# Substitutions in a minibinder against Helicobacter MobC

The target is the plasmid mobilization relaxosome protein MobC from Helicobacter.

Target sequence: METKKVLICLKLHDYELLNQMAKKQNISKSKFIRQLLRIEEAQKILEILDKSSKFNAEMLLEISRVAGNINQIAHHLNLGFRANEESFTQEAKETKRIFLEFQSIAKQNQKLLQRILNA

Starting binder sequence: PYEEAVEVVKSSNLSDFEKEILLEILENQHKFNKLVVKFAKKGGLDAEKFKKIADKHMKKLGEAFKKMS

Computed backbone of the complex, before any changes:
Amino acid sequence: METKKVLICLKLHDYELLNQMAKKQNISKSKFIRQLLRIEEAQKILEILDKSSKFNAEMLLEISRVAGNINQIAHHLNLGFRANEESFTQEAKETKRIFLEFQSIAKQNQKLLQRILNA
Amino acid sequence: PYEEAVEVVKSSNLSDFEKEILLEILENQHKFNKLVVKFAKKGGLDAEKFKKIADKHMKKLGEAFKKMS
Repeated sequence: METKKVLICLKLHDYELLNQMAKKQNISKSKFIRQLLRIEEAQKILEILDKSSKFNAEMLLEISRVAGNINQIAHHLNLGFRANEESFTQEAKETKRIFLEFQSIAKQNQKLLQRILNA
Repeated sequence: PYEEAVEVVKSSNLSDFEKEILLEILENQHKFNKLVVKFAKKGGLDAEKFKKIADKHMKKLGEAFKKMS
């Protein structure tokens, strides 16, 4: 990857602010500046991913209401219900597969966001 | 609606990097929508209702991506 080094003069207060912002995110000052240059793009994509996540969650809840598998979904959301595959219907087992796919898609979207921020 | 959204992204003036990201978002959502509709058909649920909801969402994604360009 080609990089270009530049020398930039900052007022002391601006330098201290840059240091604090980069340290808060546990990244280099150079990486923080790169993220700032891409922030509008990242914000637009974040808004789209948030809407998509809410839509997918709404669809999953609708499926769980019709399929009667509320206990399995409650377990995956850490609501403290017992989880036991032997106590679920065939419909509950198939709905678990869709829930796991929903989680997989959410993880893939998080990875996409990191690609944007780290490029 | 998926194919229309893909064409909107491909024909846009967005960067190659932006196009790559948006196309992956569309593909992942399309795969999830198909799985939900297939499950609804096999489970005797109202698959047409879920397909309409999925198509509406895919259309909204395409419109959102068009506004980015």

All structures and binding effects described here are computed predictions, not measurements.

## Phe39Tyr

This variant adds a hydroxyl to Phe39 in binder helix 2. The starting design, which is the first baseline, cannot be placed reliably on MobC, so Phe39 has no assignable contacts. All told, the variant is predicted to bind about as well as the baseline. Its placement is also uncertain, and it is not retained.

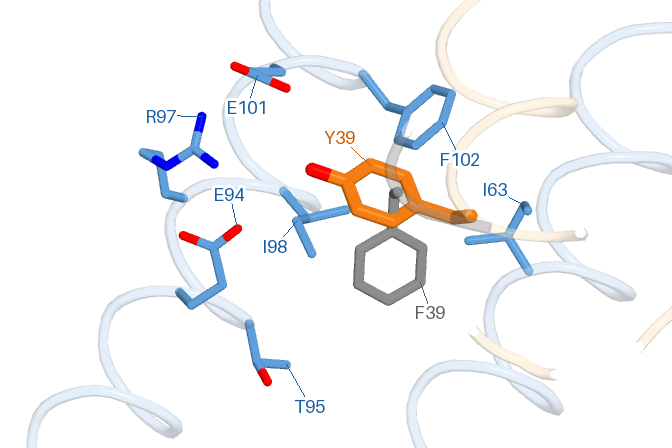
Phe39Tyr, with the old side chain in gray, the new one in orange and target residues including Ile63, Ile98 and Phe102 in blue. Here and below, any dashes link polar atoms that lie close in one sampled model; the text counts only contacts that most of the models share.

## Glu18His + Ala54Phe

Histidine replaces Glu18 in binder helix 2 and phenylalanine replaces Ala54 in helix 3, neither position having known partners. The predicted consequence is that binding holds. Removing a charge and adding an aromatic ring leaves the binding mode unresolved, and the baseline stands.

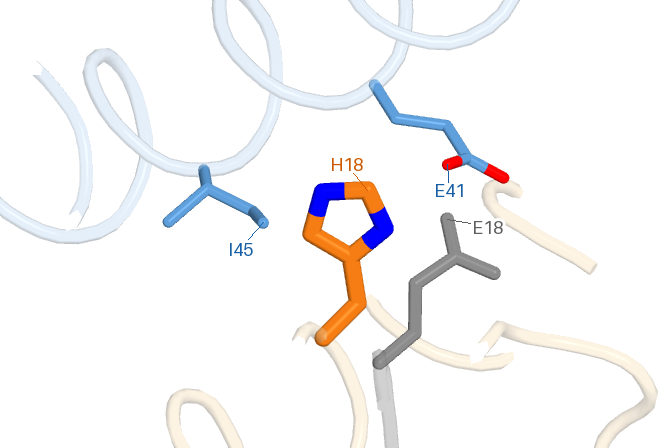
Glu18His with target Glu41 and Ile45.

## Lys49Met

Lys49 in binder helix 3, whose contacts are likewise undefined, becomes an uncharged methionine. The sequence containing Lys49Met binds with essentially unchanged predicted strength. There is still no dependable complex to interpret, and the substitution is dropped.

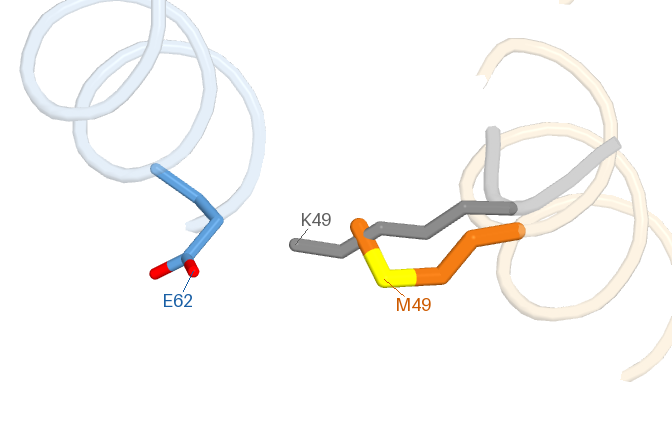
Lys49Met with target Glu62.

## Lys38Glu

This substitution reverses the charge of Lys38, a binder helix 2 residue with no established partner. Under Lys38Glu, interaction with the target is predicted to be favored. The binder now adopts a credible position, with Glu38 at the edge of contact with target Arg97. Replacing a positive charge near that arginine plausibly turns repulsion into attraction. This variant becomes the baseline.

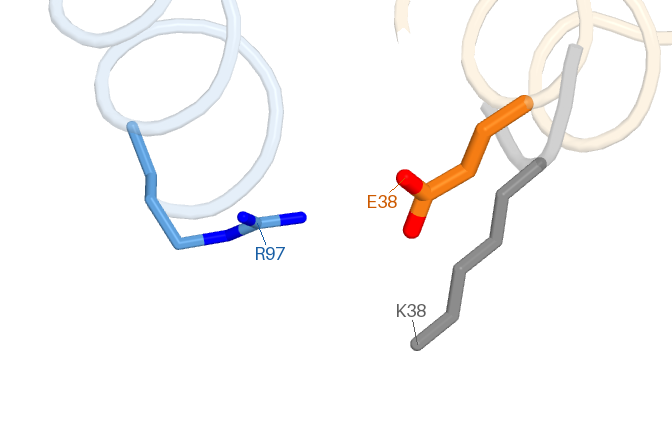
Lys38Glu with target Arg97.

## Gly43His

Gly43, at the end of binder helix 2, only grazes target Ile70 and is changed to histidine. In short, predicted binding is far worse. The complex is no longer well defined, so contacts cannot explain the loss. The larger side chain may be hard to accommodate among its present neighbors. The baseline keeps glycine.

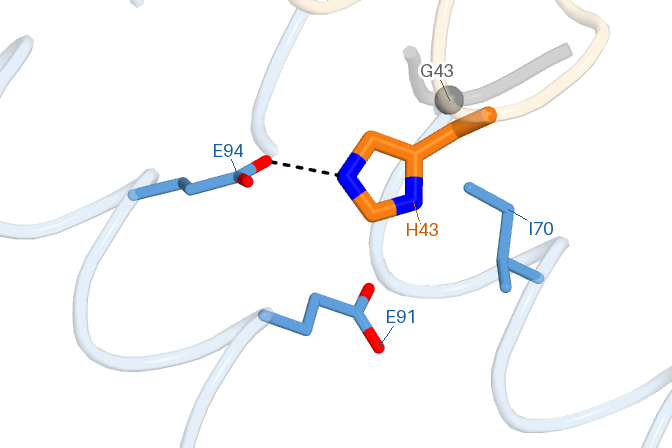
Gly43His with target Ile70, Glu91 and Glu94.

## Phe50Tyr

Phe50 in binder helix 3, which rests against target Met59 and Glu62, becomes tyrosine. Overall, the variant is predicted to bind more weakly. Tyr50 keeps Met59 but loses Glu62, suggesting that the hydroxyl fits poorly and shifts the binder. Despite some gains elsewhere, binder Gln29 and His57 lose their hydrogen bonds to target Ser52 and Glu58, respectively. Phe50 stays.

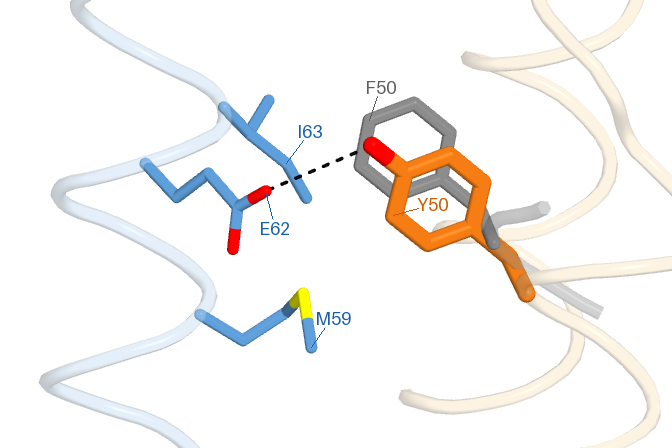
Phe50Tyr with target Met59, Glu62 and Ile63.

## Glu18Ser + Lys42Leu

These substitutions lie at opposite ends of binder helix 2. Glu18 lies against target Ile45, while Lys42 forms a salt bridge with target Glu94 but sits near the like-charged Arg97. For this pair, computed binding improves greatly.

Ser18 hydrogen-bonds to target Glu41, which binder Leu14 and Ser15 now also engage. Leu42 packs against target Glu91, Glu94 and Thr95. A small, neutral serine probably lets the adjacent loop approach Glu41, while leucine may relieve repulsion from Arg97 and cover the nonpolar parts of nearby side chains. This comparison does not separate their contributions, and both enter the baseline.

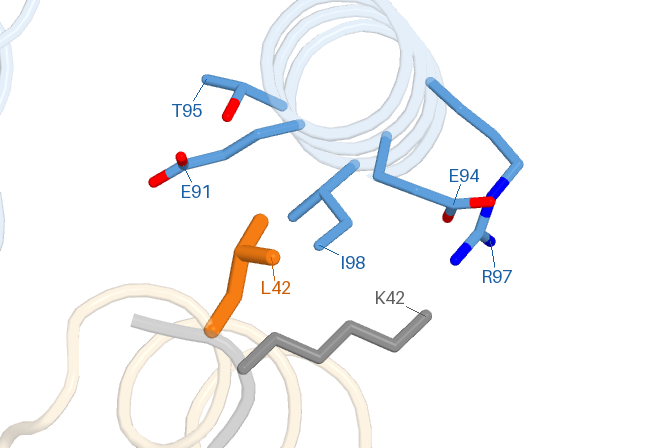
Lys42Leu with target Glu91, Glu94, Thr95 and Arg97.

## Phe17Tyr + Ile21Val

Both positions lie early in binder helix 2, where Phe17 touches target Ala119 and Ile21 meets target Leu112, Arg115 and Ile116. The sequence containing both substitutions is predicted to bind more loosely. Tyr17 keeps Ala119 and adds a hydrogen bond to the Arg115 backbone, but Val21 reaches only Ile116, and binder Glu20 loses its salt bridge to Arg115. These losses may outweigh the new bond, although neither substitution is tested alone. Neither is kept.

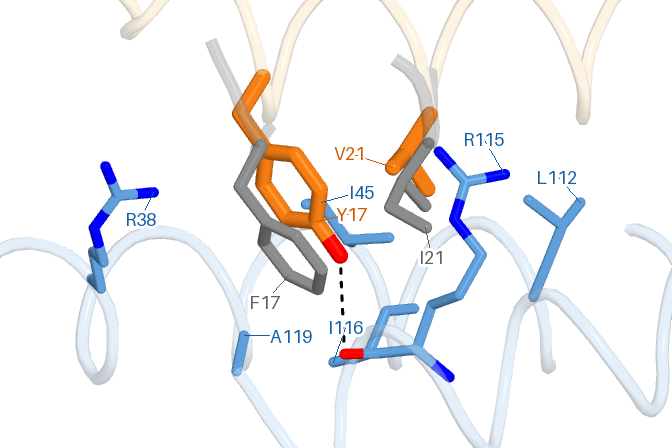
Phe17Tyr + Ile21Val with target Leu112, Arg115, Ile116 and Ala119.

## Met68Val

Met68, near the end of binder helix 3, contacts target Lys44 and is shortened to valine. Under Met68Val, the modelled interaction is disfavored. Val68 still touches Lys44, but binder His57 loses its hydrogen bond to target Ser52. Valine's shorter reach and lower helix propensity could be responsible, though the local contacts give no clear cause. Methionine is retained.

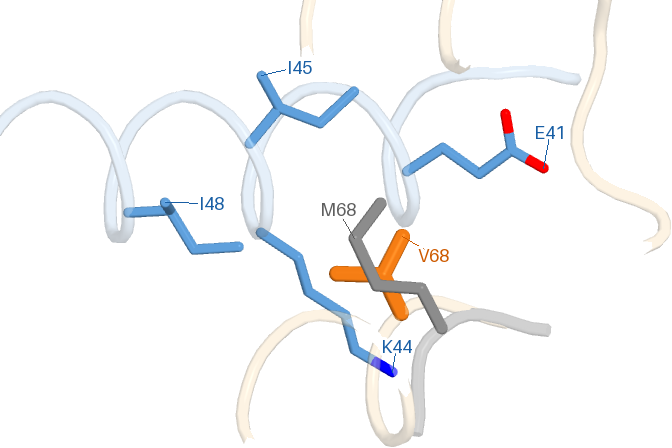
Met68Val with target Glu41, Lys44, Ile45 and Ile48.

## Asn28Tyr + Gln29Glu

The residues replaced here sit midway along binder helix 2, where Asn28 hydrogen-bonds to target Asn109 and Gln29 to target Asn56. The upshot is much worse predicted binding. Tyr28 gives up the Asn109 bond and leans on target Gln108. Glu29 keeps the Asn56 bond and touches target Ser52, which loses its bond to binder His57. A bulky ring, a partly buried charge or both may disrupt this neutral polar patch. The baseline is unchanged.

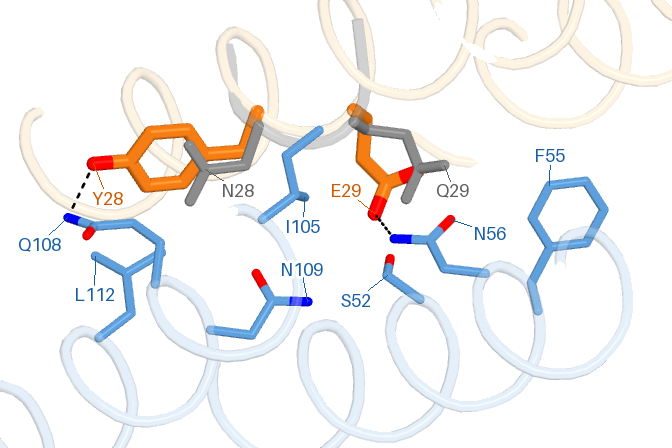
Asn28Tyr + Gln29Glu with target Ser52, Asn56, Gln108 and Asn109.

## Gly43His alongside Ser18 and Leu42

Histidine again replaces binder Gly43, still in marginal contact with target Ile70, but the baseline now carries Ser18 and Leu42. All told, this variant is predicted to bind more strongly. His43 hydrogen-bonds to target Glu91 and Thr95 and rests against Glu91, while binder Leu45 gains contact with Ile70.

The same substitution was strongly unfavorable earlier, so its effect depends on the surrounding sequence. Neighboring Leu42 is the likelier influence, though Ser18 could also alter how the helix sits. His43 joins the baseline.

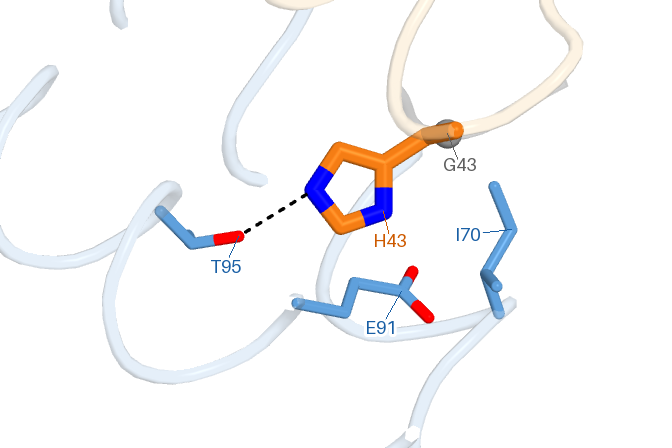
Gly43His with target Ile70, Glu91 and Thr95.

## Gln29Asn + Phe32Trp

In binder helix 2, this variant shortens Gln29, the hydrogen-bond partner of target Asn56, and enlarges Phe32, which nestles among target Asn56, Met59, Leu60, Phe102 and Ile105. The predicted consequence is that binding worsens. Asn29 preserves the hydrogen bond, and Trp32 bonds to the Asn56 backbone but loses Met59. Binder Leu45, Ile53 and His57 also lose contacts, while the early part of helix 2 gains some. The larger ring or shorter amide may tilt the binder. Both are discarded.

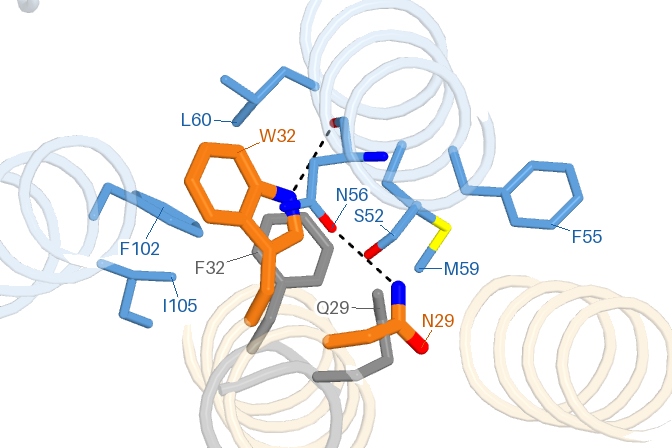
Gln29Asn + Phe32Trp with target Asn56, Met59, Leu60, Phe102 and Ile105.

## Leu42Lys

Binder Leu42, now lying against target Glu91 and Glu94, reverts to lysine. The sequence containing Leu42Lys is expected to bind less tightly. The salt bridge to Glu94 returns, but binder Leu35 and Glu38 lose their packing with target Ile98, as does His43 with Glu91. This reversion isolates position 42 and suggests that, with His43 present, the packing that leucine supports is worth more than the charge pair. Leucine remains.

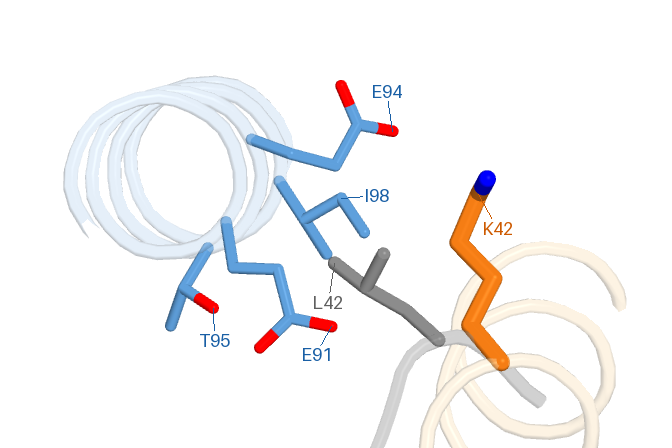
Leu42Lys with target Glu91, Glu94, Thr95 and Ile98.

## Lys31Ile + Phe39Ile

In binder helix 2, isoleucine replaces both Lys31, which skims target Ile105, and Phe39, which contacts target Ile63, Ala67, Ile98 and Phe99. Under these substitutions, the computed interaction is largely unaffected. Ile31 settles against Ile105, and Ile39 trades Ala67 for target Ile70 and Phe102. The hydrophobic patch appears to accept an aliphatic side chain, although the substitutions could be offsetting each other. The baseline stands.

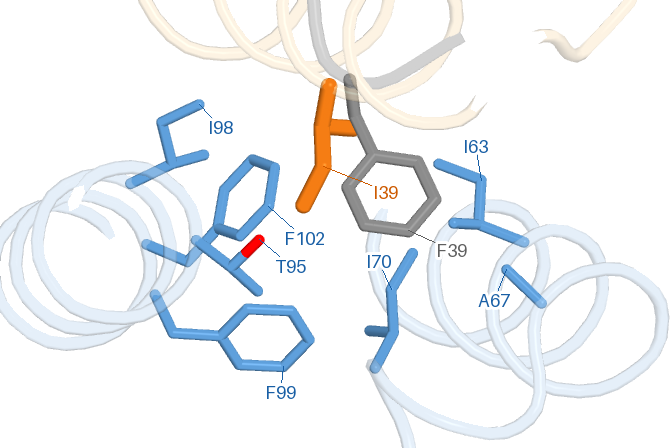
Phe39Ile with target Ile63, Ala67, Ile70, Ile98, Phe99 and Phe102.

## Leu22Phe + Phe65Asp

Leu22 in binder helix 2, which touches target Ile45, becomes phenylalanine, and Phe65 in helix 3, which touches target Ile48, becomes aspartate. In brief, predicted binding is about the same. Phe22 spans Ile45 and Ile48, while Asp65 leaves Ile48 and only brushes target Lys44. The new ring may compensate for the one removed. The pair is not carried forward.

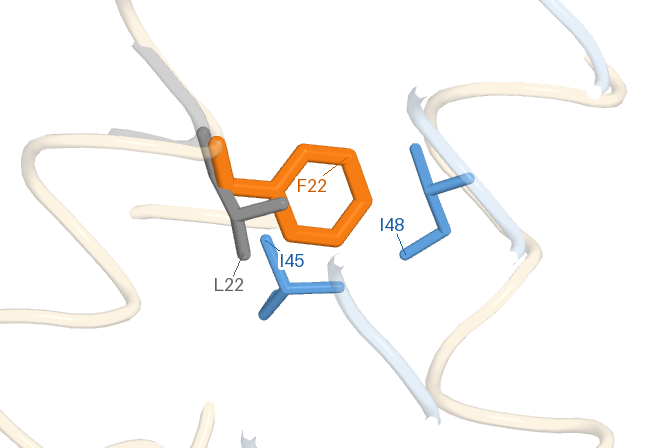
Leu22Phe with target Ile45 and Ile48.

## Phe65Ile

Binder Phe65, in contact with target Ile48, changes on its own to isoleucine. On balance, the variant is predicted to bind much as the baseline does. Ile65 keeps the Ile48 contact and binder Leu22 gains it, while binder His57 loses its bond to target Ser52. An aromatic ring seems unnecessary here, but the substitution offers no advantage and is not adopted.

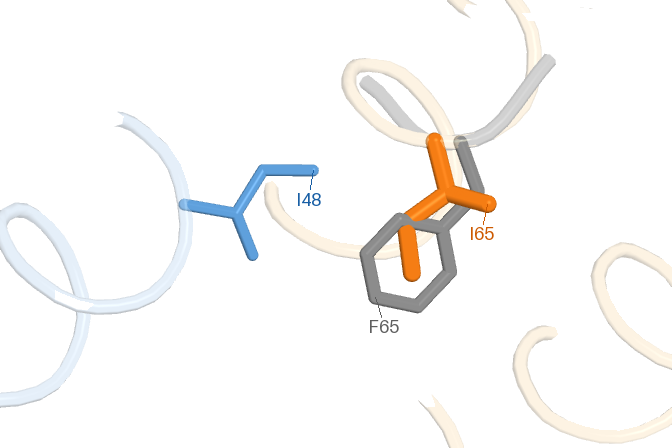
Phe65Ile with target Ile48.

## Glu18Ser + Lys38Glu + Lys42Leu + Gly43His

The best design overall combines these four substitutions, all in helix 2. It has a confidently modelled interface and is predicted to bind far better than the starting design.

Final binder sequence: PYEEAVEVVKSSNLSDFSKEILLEILENQHKFNKLVVEFAKLHGLDAEKFKKIADKHMKKLGEAFKKMS

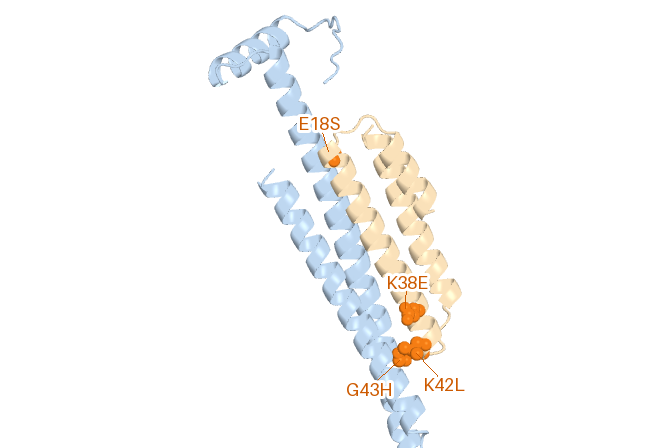
The final complex, with the target in pale blue, the binder in pale orange and the side chains that differ from the start as orange spheres.

The predictions favor a binder with a hydrophobic center. Binder Phe32, Leu35, Val36 and Phe39 cover the target surface around Met59, Ile63, Ile98 and Phe102, while Phe50 and Ile53 add packing from helix 3. Beside this core, the neutral amides of binder Asn28 and Gln29 pair with target Asn109 and Asn56.

At one end of helix 2, the favored combination is a small hydrogen-bonding residue at 18 for target Glu41, isoleucine at 21, and glutamates at 20 and 24 for target Arg115. At the other, it is an acid at 38 for target Arg97, leucine at 42 and, in that setting, histidine at 43 for target Glu91 and Thr95. Position 65 tolerates isoleucine, as do 31 and 39 when changed together.

The predictions disfavor lysine at binder positions 38 and 42, tyrosine at 50, valine at 68, and His43 combined with Glu18 and Lys42. They also disfavor the pairs Phe17Tyr + Ile21Val, Gln29Asn + Phe32Trp and especially Asn28Tyr + Gln29Glu. In these models, an added hydrogen bond or salt bridge tends not to help when existing packing is lost with it.